Side-chain replacements in a minibinder against an echinoidin-like protein from Haliotis

The target, an echinoidin-like protein from Haliotis (possibly one domain of it): MHTTHLSCSHCTGRMAATRLSLLYRMAWCAVLVATASAICPNGFVRHDDSCYKVFLIPTTWPEAIIFCEAFGAKLAEISTASEQHFLESYLATLKSSVNTIDVWIGGSDLIAEGNFMWSWSGDPIVYSNWVPGEPNSLGDEDCMALFTSRNFMWNNAPCETNQMFLCEIPGSAYQGSAIIG

The starting binder, 63 residues long: NKESKLKALSILLMYYDHKMDRLLDKMAKNEGTEKYKKLKKEYDAAFDKLMEAFKEYIKVFNQ

A model of the two together, with the target as the first chain:
């Protein structure tokens, strides 16, 4: 919901009410801005400052990048255990839809083989949740996915594999000084 | 928006560039074999994807 414009025609019958009307309208606009920036787009689920959606369309990793961008999103980048635990719960609610194939996320080893990094941010992986024994050093498995049969732990896979994908709209994409939790 | 589109396209450019580099290495190791022809076809397809992403990048950049 967009903030309404300040209006000189906001009518109060008293001089004191006129001064309060101006302050009231300024305060009201601030409230609307704060509430608007807390809402995820339709179909996205909020966790902390980010909005997430899994798409049940089997797609290659590079195609998923473009699909997420069409919604103002990126492939999800999982930087904390809290984020991982949320995503496990979210994806589990879709069991019948997601338990059959893996889910792309935004990491790859494209810059340096065997060294996985987040592709959107360019950040190194600090927090990790790899399936034990992963990532494998196979050169053809350059892209990161959530392994549905292993409670969405991380795995590397061939980037041309058709998989579902997880989009994230980060809090920085909302921009502005809104301190929204 | 324009900035996020350019970012997504930059990732695709990097992806296909690195794929082509890996294919060149494999082609060099398989020169003169049947495998070389298959690798060359994969290289040419990756090049087409790279050029498609590059053209889109330039288009978006100039908006």
């Amino acid at each position: 919901m967009h903030t309404t414009h300040l209006s000189c025609s906001h009518c109060t019958g008293r001089m004191a009410a006129t001064r309060l009307s101006l302050l009231y309208r300024m305060a009201w606009c601030a409230v609307l801005v704060a509430t608007a920036s807390a809402i995820c787009p339709n179909g996205f689920v909020r966790h902390d400052d980010s909005c997430y959606k899994v798409f049940l369309i089997p797609t290659t990793w590079p195609e998923a990048i473009i699909f997420c961008e069409a919604f103002g999103a990126k492939l999800a980048e999982i930087s904390t255990a809290s984020e991982q635990h949320f995503l496990e719960s979210y994806l589990a609610t879709l069991k019948s839809s997601v338990n059959t194939i893996d889910v792309w996320i935004g990491g790859s080893d494209l810059i340096a083989e065997g060294n996985f990094m987040w592709s959107w941010s360019g950040d190194p992986i600090v927090y990790s949740n790899w399936v034990p024994g992963e990532p494998n050093s196979l050169g053809d498995e350059d892209c990161m996915a959530l392994f549905t049969s292993r409670n969405f732990m991380w795995n590397n896979a061939p980037c041309e594999t058709n998989q579902m994908f997880l989009c994230e709209i980060p809090g920085s994409a909302y921009q502005g000084s809104a301190i929204i939790g | 928006n324009k900035e996020s589109k350019l970012k997504a396209l930059s990732i695709l450019l990097m992806y296909y560039d690195h794929k082509m580099d890996r294919l060149l290495d494999k082609m060099a190791k398989n020169e003169g074999t049947e495998k070389y022809k298959k690798l060359k076809k994969e290289y040419d397809a990756a090049f087409d994807k790279l050029m498609e992403a590059f053209k889109e990048y330039i288009k978006v950049f100039n908006q």

The structures and binding effects described here were all computed, and none was measured.

The binder's first helix lay across a site with both greasy and acidic parts. Its early turns met the target's Trp61, Pro62, Ile65, Ile66 and Glu69, which sat in helices, and Trp120, in a loop. Later turns reached target loops bearing Leu110, Cys159 and the acidic Asp140, Asp142 and Glu160. Each step altered the incumbent, the best design up to that point, and was judged against it.

Step 1. The replacement p.Tyr15Phe removed a hydroxyl from the first helix. Tyr15 had rested against the target's Trp61, Pro62, Leu110 and Cys159 and hydrogen-bonded to Glu160. If it was introduced, binding was predicted to stay about the same, so the incumbent remained. Phe15 kept the packing and touched Glu160 without the hydrogen bond. In this background, the ring seemed to matter more than its hydroxyl.

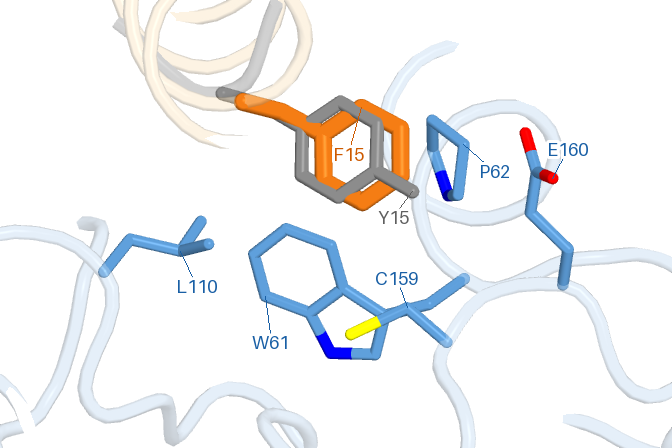
The replacement p.Tyr15Phe, old side chain gray and new one orange, with the target's Trp61, Pro62, Leu110, Cys159 and Glu160 in blue. The close-ups each come from a single predicted structure, whose polar contacts are dashed; the text counts only contacts that most of the models share.

Step 2. Next, p.Tyr15His was paired with p.His18Arg. Tyr15 held the contacts just described, while His18 lay against the target's Leu110 and hydrogen-bonded to its backbone. Bearing both replacements, the binder was predicted to bind much less strongly. It could not be placed reliably on the target. A smaller, more polar ring at position 15 may have suited the greasy surface poorly, but the two effects could not be separated.

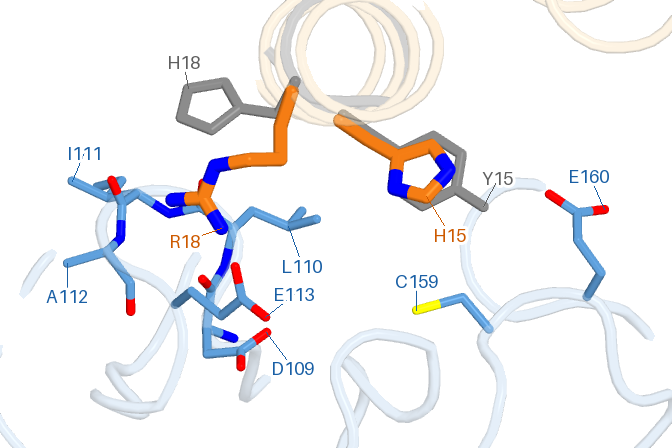
The p.Tyr15His and p.His18Arg variant laid onto the earlier design's pose, near the target's Asp109, Leu110, Glu113, Cys159 and Glu160.

Step 3. The replacement p.Arg22Lys exchanged one positive side chain for another. Arg22, in the first helix, had formed a salt bridge with the target's Asp142 and a hydrogen bond to the Gly139 backbone. The change strengthened predicted binding, and the variant became the incumbent. Lys22 preserved those interactions and also paired with Glu113 and Asp140. Its compact charged tip probably sat well among the clustered carboxylates.

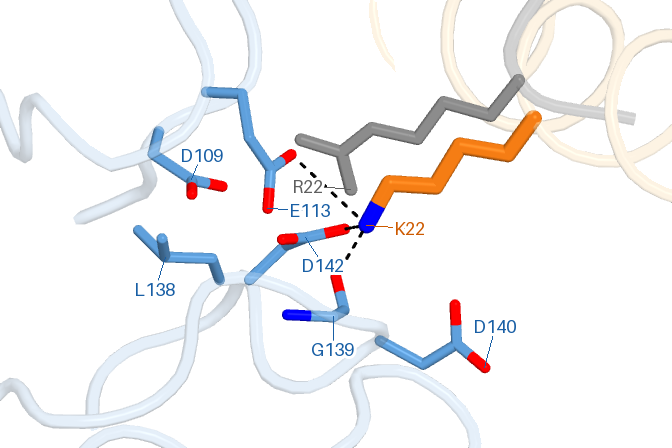
The replacement p.Arg22Lys beside the target's Glu113, Gly139, Asp140 and Asp142.

Step 4. The replacements p.Asn1Met and p.Phe47Leu came together. Asn1, at the binder's looped end, only grazed the target's Glu69, and Phe47, in the second helix, had no lasting target contact. Following these changes, the modelled complex showed impaired binding, and both were dropped. Met1 still only grazed Glu69 and Leu47 made no lasting contact, so the interface offered no explanation.

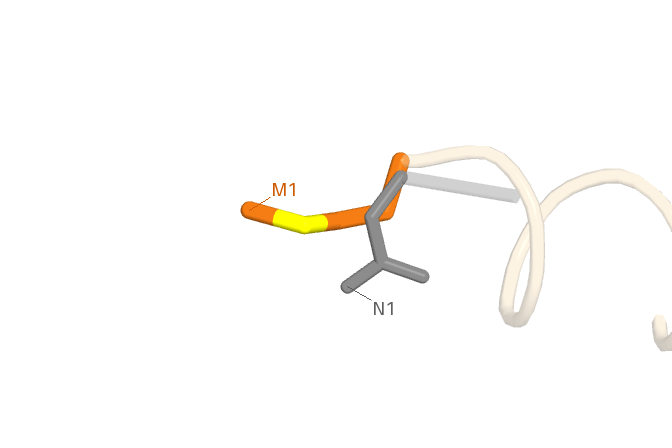
The replacement p.Asn1Met, with no target residue close enough to be drawn.

Step 5. The replacement p.Asn62Lys added a positive charge near the end of the binder's second helix, where Asn62 had no persistent contact with the target. In simulations of the complex, the variant was predicted to bind far less favorably than the incumbent. No dependable binding arrangement emerged, a result that the original contacts did not explain.

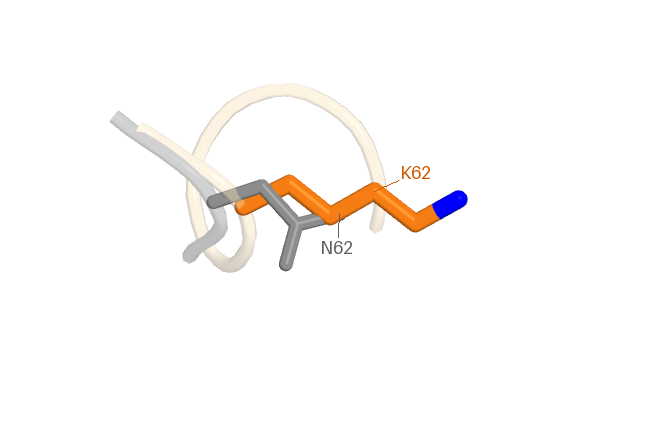
The replacement p.Asn62Lys, with no target residue near enough to appear.

Step 6. The replacements p.Lys7Tyr and p.Tyr15Trp enlarged two side chains of the first helix. Lys7 had lain along the target's Trp120 and hydrogen-bonded to its backbone, and Tyr15 had packed among Trp61, Pro62, Leu110 and Cys159. Predicted binding with this pair worsened sharply, and the binder's position became uncertain. Loss of the lysine's hydrogen bond or crowding by the tryptophan could each have contributed.

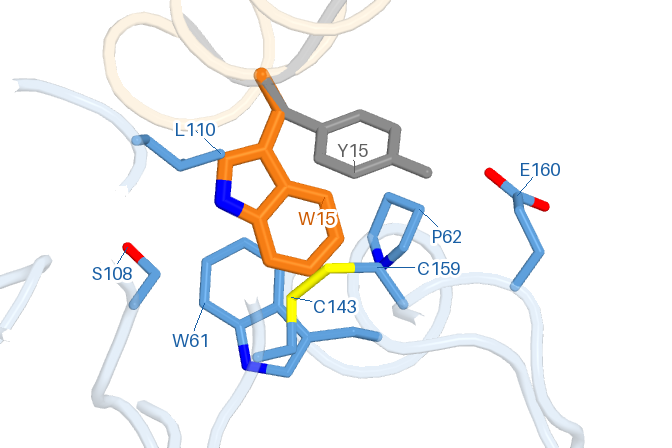
The replacement p.Tyr15Trp, with the variant laid onto the earlier design's pose, near the target's Trp61, Pro62, Leu110, Cys159 and Glu160.

Step 7. The replacement p.Lys19Asn shortened and neutralized a first-helix residue that had formed a salt bridge with the target's Glu160. If it was introduced, binding was expected to weaken, so Lys19 stayed. Asn19 scarcely reached Glu160, although the binder's Met14 and Tyr16 gained contact with the target's Ile111 and Pro62, respectively. Asparagine probably lacked the length and charge to engage the glutamate.

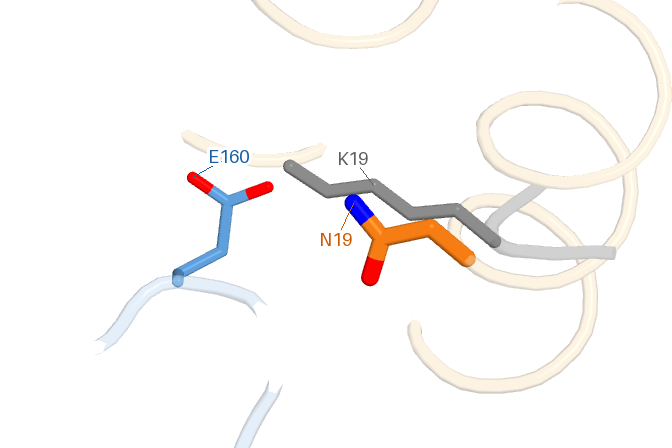
The replacement p.Lys19Asn and the target's Glu160.

Step 8. The replacements p.Asn1Leu and p.Tyr16Ile altered the edge of the interface, where Asn1 brushed the target's Glu69 and Tyr16 brushed Pro62. Bearing both, the binder was computed to bind less strongly. Leu1 remained marginal and Ile16 lost touch with the target. Met14 gained the target's Leu110, but Ser4 lost its hydrogen bond to Glu69, Leu12 left Ile65 and Tyr15 left Trp61. The helix may have shifted, through either replacement or both.

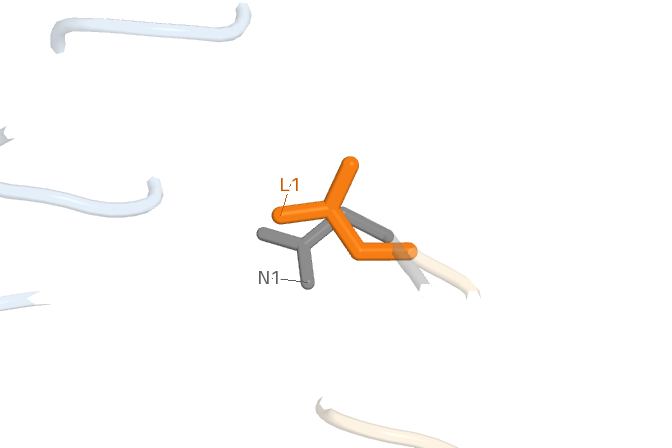
The replacement p.Asn1Leu, with no target residue within drawing range.

Step 9. The replacement p.Lys19Arg kept the positive charge with which Lys19 had paired with the target's Glu160. It greatly strengthened predicted binding, and the variant became the incumbent. Arg19 packed against Glu160 without a steady salt bridge, while the binder's Tyr15 gained packing on Glu160 and Tyr16 on the target's Pro62. The long side chain and flat guanidinium group may have helped seat this stretch of helix, though the contacts changed little for so large a gain.

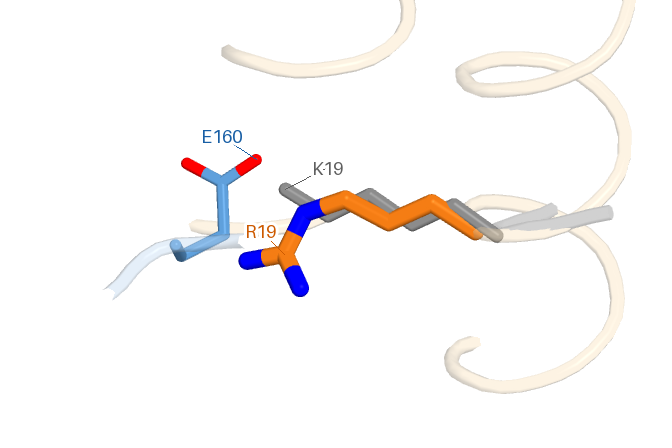
The replacement p.Lys19Arg next to the target's Glu160.

Step 10. The replacement p.Ala8Leu enlarged a small first-helix residue that sat against the target's Glu69 and Trp120. Following it, the modelled complex showed severely impaired binding. Leu8 reached Ile65 and Ile66 and kept Glu69, but left Trp120. The binder's Lys5 lost its contacts with Glu69 and Leu12 lost Ile65, while a new salt bridge from Arg19 to Glu160 did not compensate. Leucine probably wedged apart surfaces that alanine had allowed to meet.

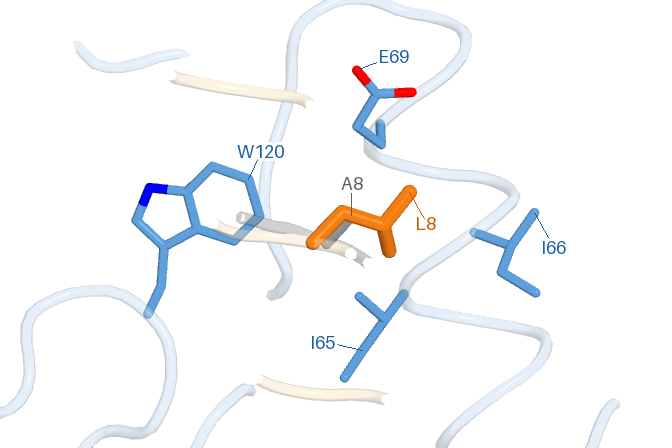
The replacement p.Ala8Leu among the target's Ile65, Ile66, Glu69 and Trp120.

Step 11. The replacement p.Arg19Ile put a branched hydrocarbon where arginine had lain against the target's Glu160. In simulations, this variant was expected to bind far less favorably than the incumbent. Ile19 made no stable target contact, and the packing of the binder's Tyr15 on Glu160 and Tyr16 on Pro62 disappeared. A short, nonpolar side chain apparently had little to offer this acidic residue.

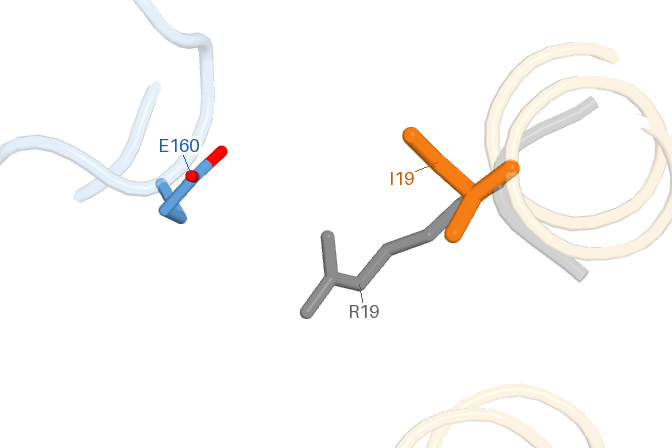
The replacement p.Arg19Ile, shown with the target's Glu160.

Step 12. The replacement p.Arg19His tried a small polar ring in place of the same arginine facing the target's Glu160. Computed binding with histidine worsened greatly, so Arg19 remained. His19 still packed on Glu160, although the binder's Lys5 lost its backbone hydrogen bond to the target's Glu69. Touching Glu160 was apparently not enough, and histidine, being shorter and mostly uncharged, may have missed arginine's reach and electrostatic attraction.

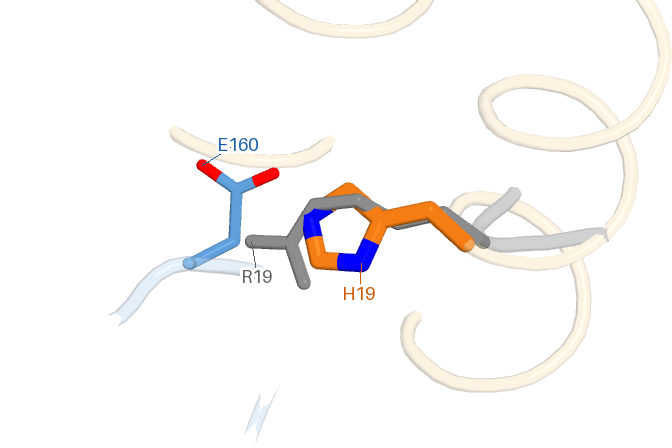
The replacement p.Arg19His opposite the target's Glu160.

Step 13. The replacement p.Tyr15Phe returned, now with p.Lys26Arg. Tyr15 by then both packed on and hydrogen-bonded to the target's Glu160, and Lys26, farther along the helix, formed a salt bridge with Asp140. If both were introduced, binding was predicted to weaken markedly. Phe15 kept its greasy neighbors but lost Glu160, and Arg26 hardly met Asp140. Phenylalanine had been neutral in step 1, which cast suspicion on Arg26, but the hydroxyl could have become more important once Arg19 was present.

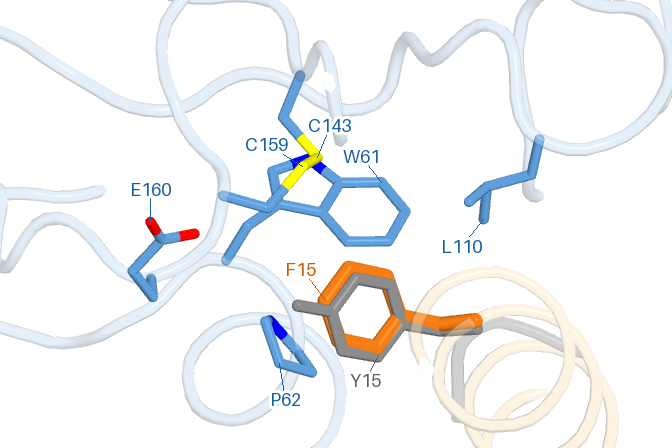
The replacement p.Tyr15Phe with the target's Trp61, Pro62, Leu110, Cys159 and Glu160.

Step 14. The replacement p.Lys7Ile changed the residue that lay along the target's Trp120 and hydrogen-bonded to its backbone. Bearing it, the binder was expected to bind less strongly, and Lys7 was retained. Ile7 still packed on Trp120 but could not donate the hydrogen bond. Lysine seemed to serve twice here, with a hydrocarbon stem for the ring and an amino group for the backbone.

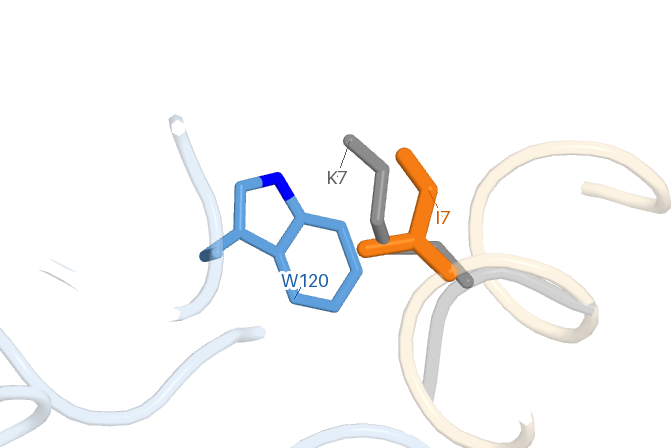
The replacement p.Lys7Ile against the target's Trp120.

Step 15. The replacements p.Ser4Trp and p.His18Arg were combined. Ser4 had hydrogen-bonded to the target's Glu69 and touched Trp120, while His18 now packed on Leu110 and hydrogen-bonded to Asp142. Together they strengthened predicted binding, and both entered the incumbent. Trp4 gave up the hydrogen bond but spread over the target's Gly72, Ala73, Trp120, Pro170 and Ala173. Arg18 packed on Asp109 and Leu110, hydrogen-bonded to their backbones, and formed salt bridges with Asp109, Glu113 and Asp142. In the second helix, Lys49 gained a salt bridge to the target's Glu63, while Lys5 lost its backbone bond to Glu69 and Ile11 left Ser119. A broad ring on a nonpolar patch and a cation among acids were both plausible gains, but neither was tested alone.

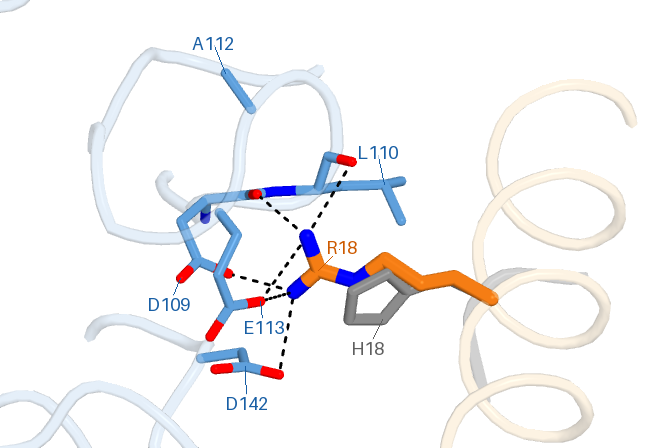
The replacement p.His18Arg amid the target's Asp109, Leu110, Glu113 and Asp142.

Step 16. The replacement p.Lys7Phe offered an aromatic ring where lysine had contacted both the side chain and the backbone of the target's Trp120. Following it, the computed complex showed greatly impaired binding. Phe7 packed on Trp120 without a hydrogen bond, as Ile7 had. This again suggested a need for the amino group, although the contacts did not explain why the penalty was larger.

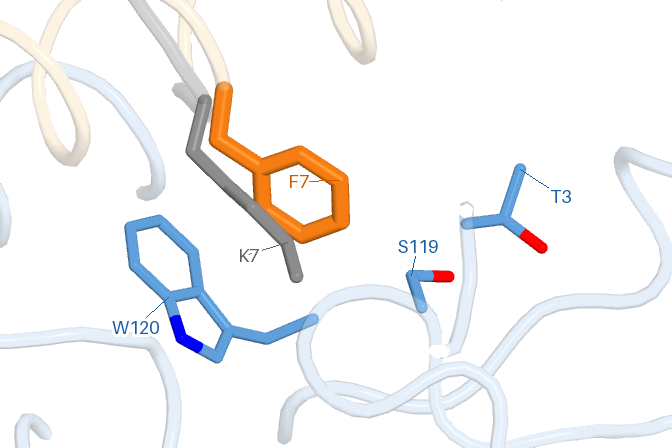
The replacement p.Lys7Phe near the target's Thr3, Ser119 and Trp120.

Step 17. The replacement p.Ile11Phe enlarged a first-helix residue nestled among the target's Trp61, Ile65 and Trp120. In simulations, the variant was predicted to bind less favorably than the incumbent. Phe11 touched Ser119 and Trp120 but lost Trp61 and Ile65, and the binder's Tyr15 also lost Trp61. The rigid ring probably fitted this hollow less well than branched isoleucine.

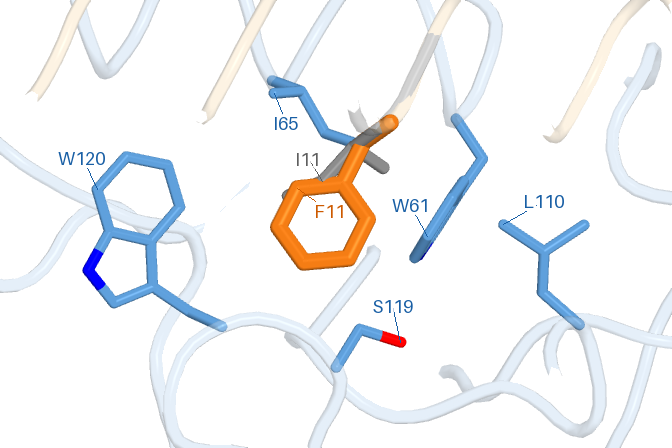
The replacement p.Ile11Phe with the target's Trp61, Ile65, Ser119 and Trp120.

Step 18. The replacements p.Arg18Tyr and p.Lys22Arg both faced the acidic loops. Arg18 had engaged the target's Asp109, Leu110, Glu113 and Asp142, and Lys22 had paired with Glu113 and Asp142. Predicted binding with the pair worsened, and the incumbent stood. Tyr18 kept Leu110 and hydrogen-bonded to Glu113 and Asp142, but lacked the salt bridges and backbone bonds. Arg22 kept the lysine's partners and added Gly139 and Asp140. Losing the charge at position 18 was a plausible cause, though lysine had also outperformed arginine at position 22 in step 3.

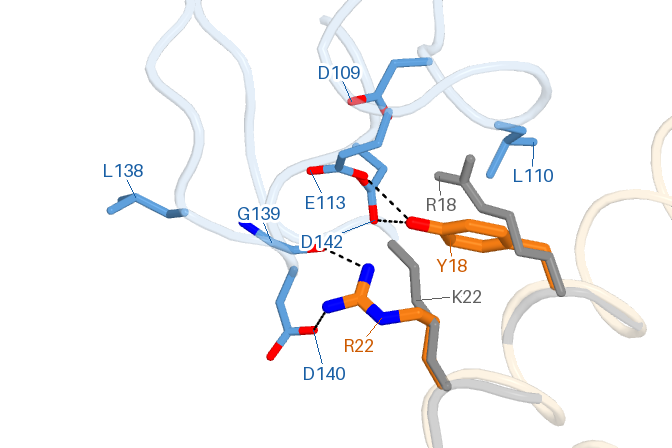
The replacements p.Arg18Tyr and p.Lys22Arg beside the target's Asp109, Leu110, Glu113, Gly139, Asp140 and Asp142.

The best design overall came from step 15 and carried p.Ser4Trp, p.His18Arg, p.Lys19Arg and p.Arg22Lys. It was predicted to bind far better than the starting binder, with a confidently modelled interface.

Its sequence was: NKEWKLKALSILLMYYDRRMDKLLDKMAKNEGTEKYKKLKKEYDAAFDKLMEAFKEYIKVFNQ

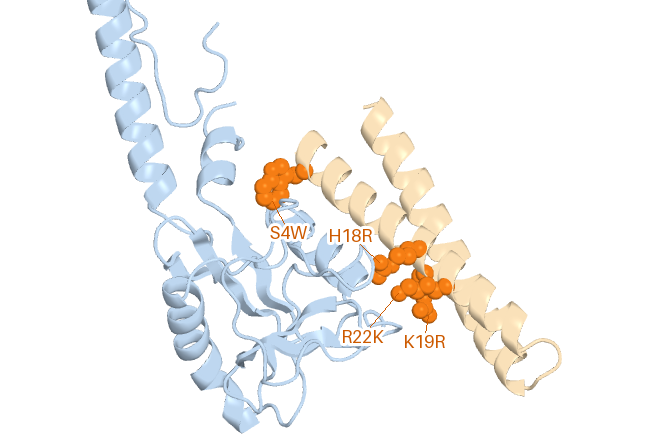
The whole final complex, with the target pale blue, the binder pale orange and the side chains that differ from the start as orange spheres.

Against this target, the predictions favored a helix with close-fitting nonpolar side chains followed by positive ones. In the greasy region around the target's Trp61, Pro62, Ile65 and Trp120, they favored a small Ala8 and a branched Ile11, accompanied by the untested Leu12 and by a six-membered aromatic ring at position 15, most safely tyrosine. Position 7 did best with lysine, which could both pack on Trp120 and bond to its backbone. Toward the acidic loops, they favored Arg19 against the target's Glu160 and Lys22 near Glu113 and Asp142, with Lys26 retained for Asp140. Trp4 on the patch around Ala73 and Pro170 and Arg18 beside Asp109 were supported as a pair. The predictions disfavored extra bulk at positions 8 and 11, purely nonpolar side chains at position 7, and shorter, uncharged ones at position 19. They also cautioned against assuming that residues outside the interface, such as the binder's Asn62, could be changed freely.